Changing a nanobody against a helix-turn-helix regulator

The target is a helix-turn-helix transcriptional regulator from Enterobacterales, possibly a single domain of it: MNTTFPLNDDFKPIPINGYLSKNDLCNFFRISRSTLNRWIRNGDIPGPEFIGRIEVGWKPEFLKVSRT

The starting binder is this nanobody, numbered sequentially along its chain: QVQLVESGGGLVQAGGSLRLSCAASGRTSSIKEYGWFRQAPGKEREIVGAINTRPETIYYADSVRGRVTISRDYAQNTVYLQMNSLKPEDTAVYYCAAARRGLIPGGAKPSEYDYWGQGTQVTVSS

All structures and outcomes here come from computational prediction of the interface, not from measurement.

1. The starting design is the first baseline. Its I58, in CDR2, packs against target T68 and shares a backbone hydrogen bond with target S66, so what does I58D do? Computed binding goes down sharply. The variant cannot be placed reliably on the target, so its contacts are unknown, but a negative charge may be unwelcome here.

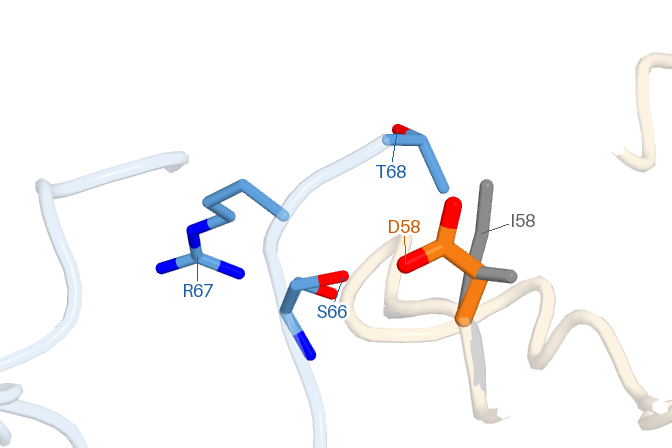
I58D overlaid on the baseline pose near target S66, R67 and T68, with the old side chain gray, the new one orange and target residues blue. These views use one predicted model apiece and draw its polar contacts as dashes; the text follows the consensus of the predictions, so the two can differ.

2. Binder R54, also in CDR2, rests against target W39 and D44. How does R54N fare? Predicted binding is much weaker, with no dependable model of the complex. Asparagine probably lacks the reach, or the positive charge, that suits arginine to an aromatic ring and an acid.

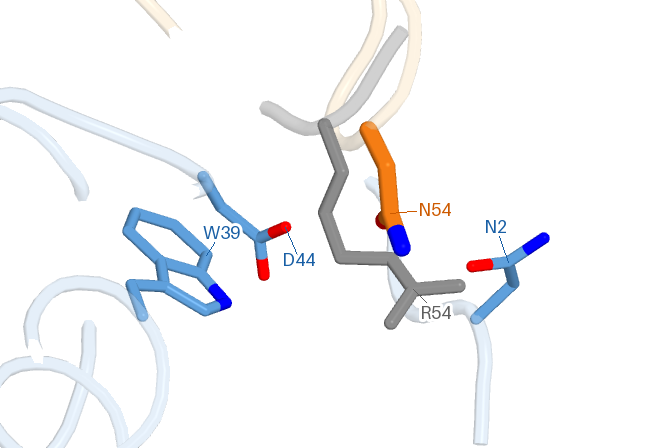
R54N overlaid on the baseline pose near target N2, W39 and D44.

3. What happens with T57V, where the binder's CDR2 threonine touches target L7 and V65? The variant outperforms in silico and becomes the baseline. Valine keeps both contacts and adds target S66, while binder I104 gains target I45. A methyl in place of a hydroxyl may suit these nonpolar neighbors without adding bulk.

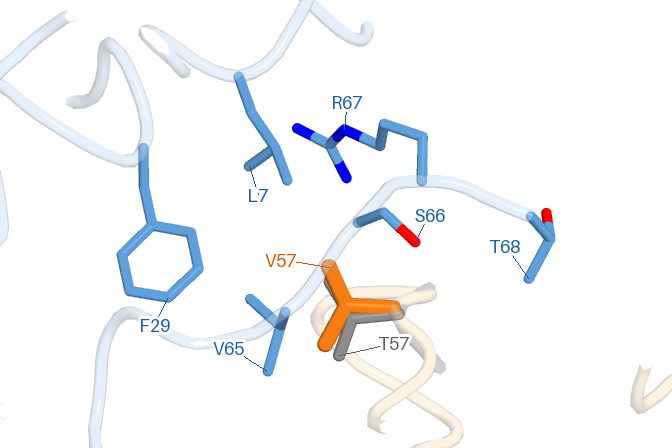
T57V among target L7, F29, V65, S66, R67 and T68.

4. With binder I58 still against target S66 and T68, what comes of I58T? Computed binding hardly moves, and isoleucine stays. Threonine keeps both contacts and adds a hydrogen bond to the S66 backbone. Lost packing of binder K32 on target G43, and of binder I104 on target I45, may offset that gain.

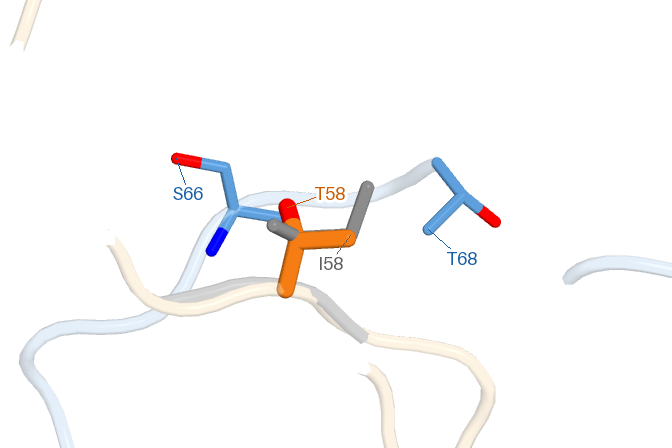
I58T beside target S66 and T68.

5. In CDR3, binder I104 lies against target I45 and F62. Does the isomer swap I104L matter? It gives a better predicted binder and is carried forward. Leucine packs on target V65 instead; binder E56 gains a backbone hydrogen bond to target R67, and binder I51 leaves target T68. Leucine's different branching may let the loops settle more comfortably.

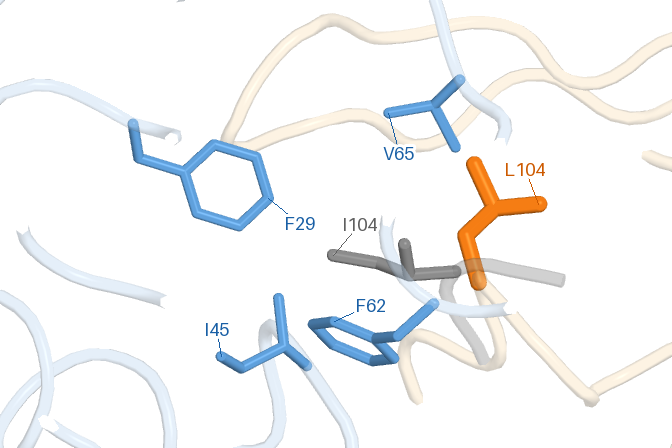
I104L near target F29, I45, F62 and V65.

6. How does the same swap, I58L, play out where the binder meets target S66 and T68? It is predicted to be tolerated, without displacing the baseline. Both contacts persist, and binder L104 picks up target F62. The exact side-chain shape at 58 seems to matter little.

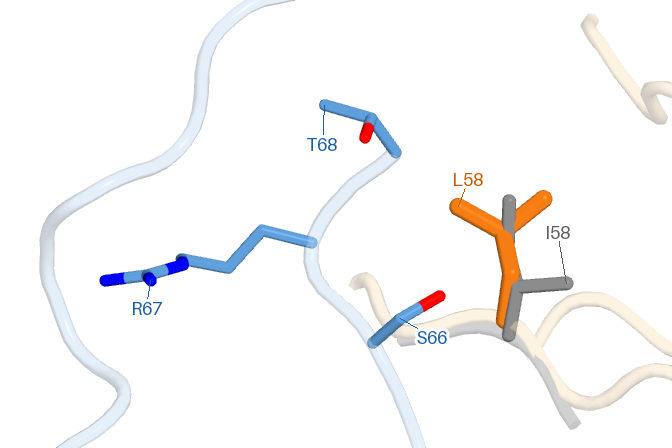
I58L beside target S66, R67 and T68.

7. Binder P55, in CDR2, nestles against target F29, W39 and I45. What follows from P55I? Predicted binding is stronger, making this the baseline. Isoleucine keeps those partners and adds a backbone hydrogen bond to target R67. Binder K32, I51 and E56 regain contacts with target N42, T68 and T68 respectively, though K32 loses target G43 and binder R54 loses target W39. Removing the proline ring probably frees the backbone while preserving hydrophobic packing.

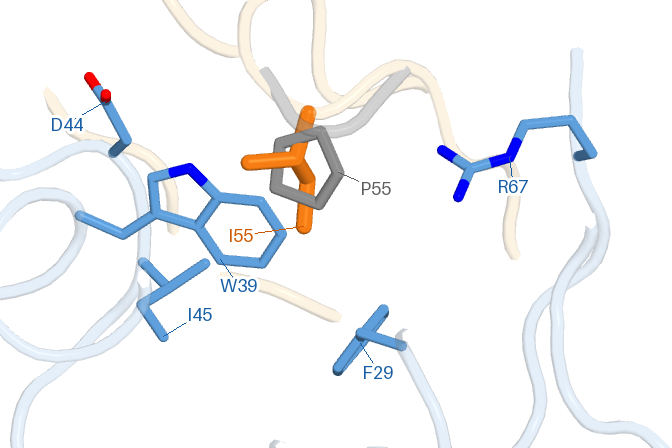
P55I among target F29, W39, D44, I45 and R67.

8. Binder E56, in CDR2, hydrogen-bonds through its backbone to target R67 and T68. What does reversing its charge with E56R do? Computed binding stays level, so glutamate remains. Arginine preserves those bonds and adds another to T68, while binder V57 loses target L7. This position appears to work mainly through its backbone.

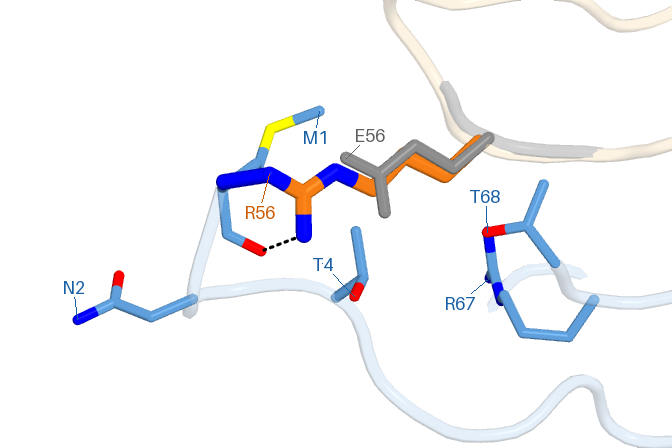
E56R near target M1, N2, T4, R67 and T68.

9. Binder V57 touches target L7 and V65. What if V57T restores the original residue? Predicted binding is essentially unchanged, and the baseline keeps valine. Threonine holds V65 but loses L7. Valine's earlier advantage may depend on the surrounding residues, although the contacts do not show how.

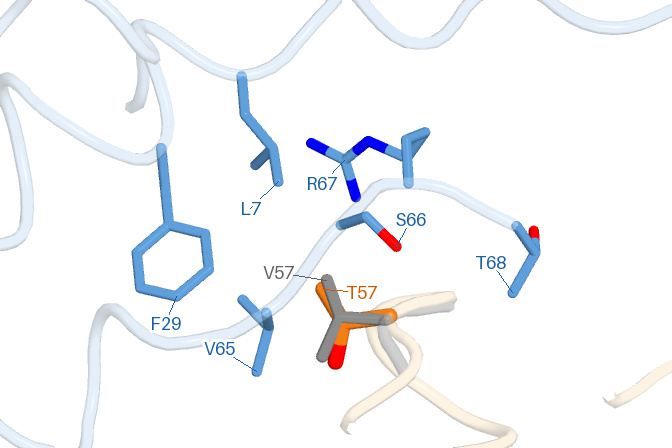
V57T among target L7, F29, V65, S66, R67 and T68.

10. What about I58Q, which puts an amide where the binder's isoleucine meets target S66 and T68? It performs on a par with the baseline in silico and is not kept. The backbone bond to S66 survives, but the packing on T68 goes. Binder I51 and E56 also lose contacts with T68, and binder D62 loses its salt bridge to target K64. The backbone bond, shared by all the uncharged residues tried here, probably counts most.

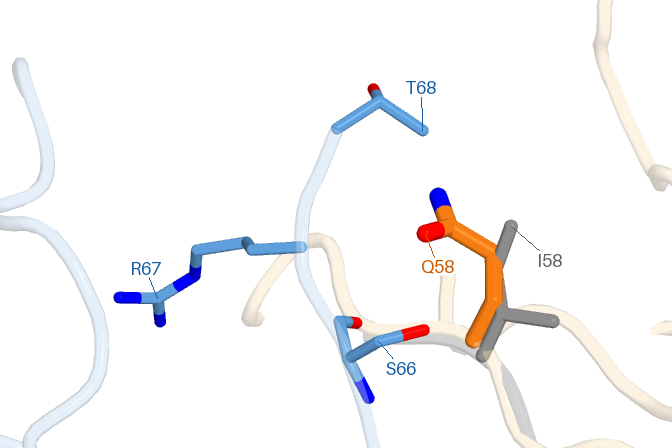
I58Q beside target S66, R67 and T68.

11. Binder P105, in CDR3, only grazes target E61 and F62. What does P105R bring? Computed binding is about the same, and proline stays. Arginine packs on F62 but forms no salt bridge with E61, suggesting that this position is peripheral.

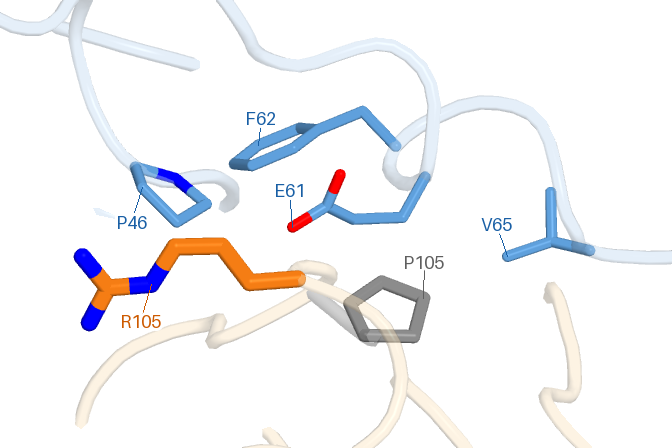
P105R near target P46, E61, F62 and V65.

12. How does V57L, one carbon larger, fare where the binder's valine meets target L7 and V65? It is a far poorer predicted binder and is dropped. Leucine touches target F5, F29 and V65, but binder I55 loses its packing on target F29 and I45 and its bond to target R67. The larger side chain seems to crowd out its neighbor.

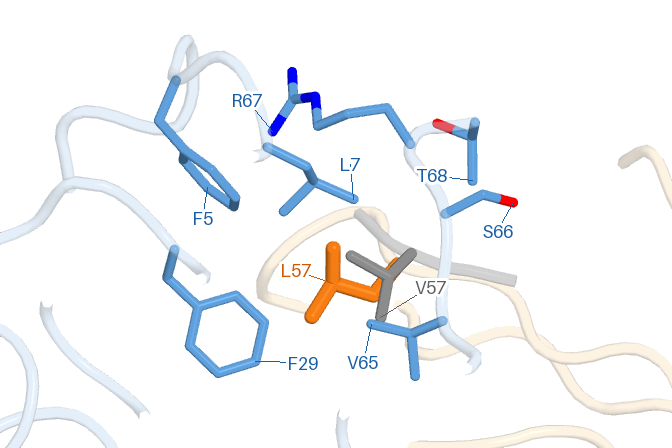
V57L among target F5, L7, F29, V65, S66, R67 and T68.

13. Binder N52, in CDR2, hydrogen-bonds to the backbone of target D44. What is the effect of lengthening it with N52Q? Computed binding goes down, so asparagine stays. Glutamine makes the same bond, and the contacts leave the drop unexplained. A longer, more flexible side chain may cost more to hold in place.

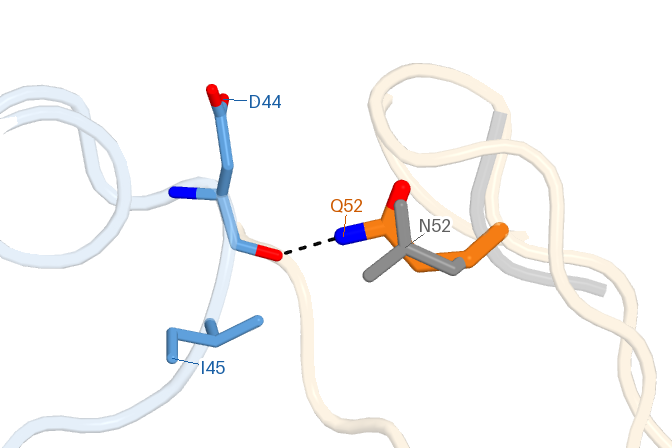
N52Q beside target D44 and I45.

14. And N52L, which puts a similarly sized nonpolar group in place of the binder's amide bonded to target D44? It underperforms in silico and is set aside. Leucine cannot make the hydrogen bond and merely brushes target D44 and I45. Together with the glutamine result, this suggests that the site wants both polarity and a short reach.

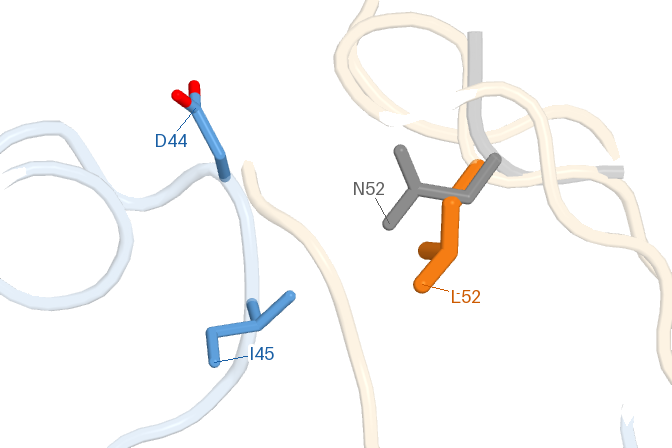
N52L beside target D44 and I45.

15. Binder I55 packs on target F29, W39 and I45, and its backbone bonds to target R67. Where does I55Q lead? It is predicted to be severely damaging and is not kept. No trustworthy arrangement of the complex emerges. A polar amide probably suits this hydrophobic patch poorly, whereas proline and isoleucine can both pack there.

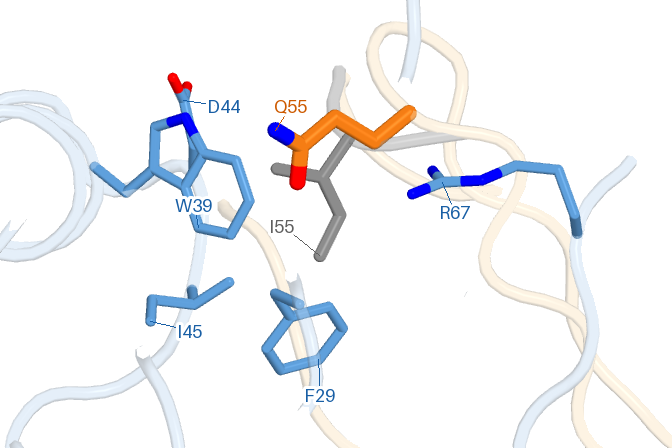
I55Q overlaid on the baseline pose near target F29, W39, D44, I45 and R67.

16. What does V57H do, placing a ring where the binder's valine contacts target L7 and V65? Predicted binding is far weaker, and valine remains. Histidine keeps both partners and reaches target F29, but the binder shifts. Its I55 loses the bond to target R67, and its I51 and E56 lose contacts with target T68. As with leucine, excess bulk is the likely cause.

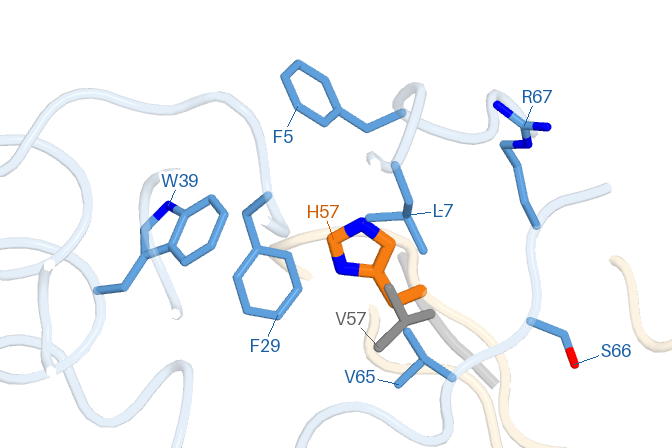
V57H among target F5, L7, F29, W39, V65, S66 and R67.

17. Binder G102, in CDR3, shares a backbone hydrogen bond with target G43. What happens when G102V adds a side chain? Computed binding goes down steeply, and the baseline stands. Valine packs on target D44, I45 and P46, but the G43 bond disappears, and the salt bridge to D44 passes from binder K32 to binder R54. Glycine probably permits a close backbone approach that valine blocks.

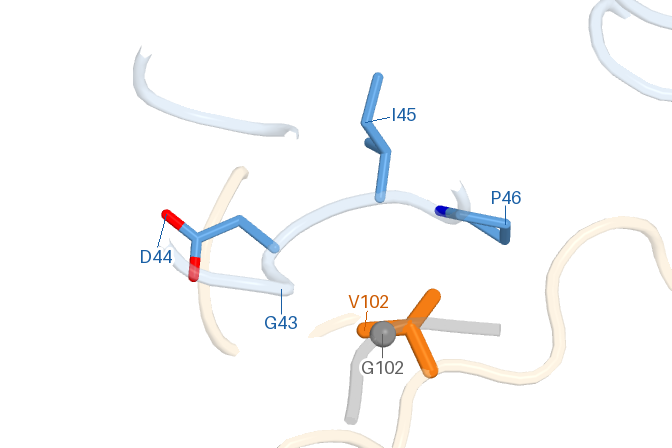
G102V near target G43, D44, I45 and P46.

The best design overall carries T57V, I104L and P55I. It is a far better predicted binder than the start, with a confidently modelled interface: QVQLVESGGGLVQAGGSLRLSCAASGRTSSIKEYGWFRQAPGKEREIVGAINTRIEVIYYADSVRGRVTISRDYAQNTVYLQMNSLKPEDTAVYYCAAARRGLLPGGAKPSEYDYWGQGTQVTVSS

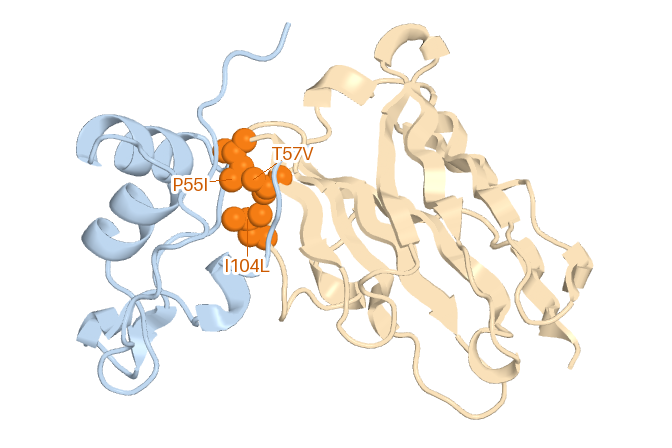
The final complex, with the target pale blue, the binder pale orange and side chains that differ from the start as orange spheres.

For this target, the predictions favor an interface carried mainly by CDR2. Binder position 55 needs a hydrophobic side chain against target F29, W39 and I45, with isoleucine preferred to proline. Position 57 needs a small branched residue, valine or, in the final context, threonine, near target L7 and V65. Binder 56 and 58 hold target S66 to T68 largely through backbone bonds and accept varied side chains. In CDR3, leucine is favored over isoleucine at 104, while 105 accepts proline or arginine.

Around target G43 and D44, the predictions favor keeping the binder's short amide at 52, arginine at 54 and glycine at 102, alongside the salt bridge from binder K32, a position left untested. They argue against aspartate at 58, asparagine at 54, glutamine at 55, a longer or nonpolar residue at 52, and extra bulk at 57 or 102, even when that bulk makes new contacts.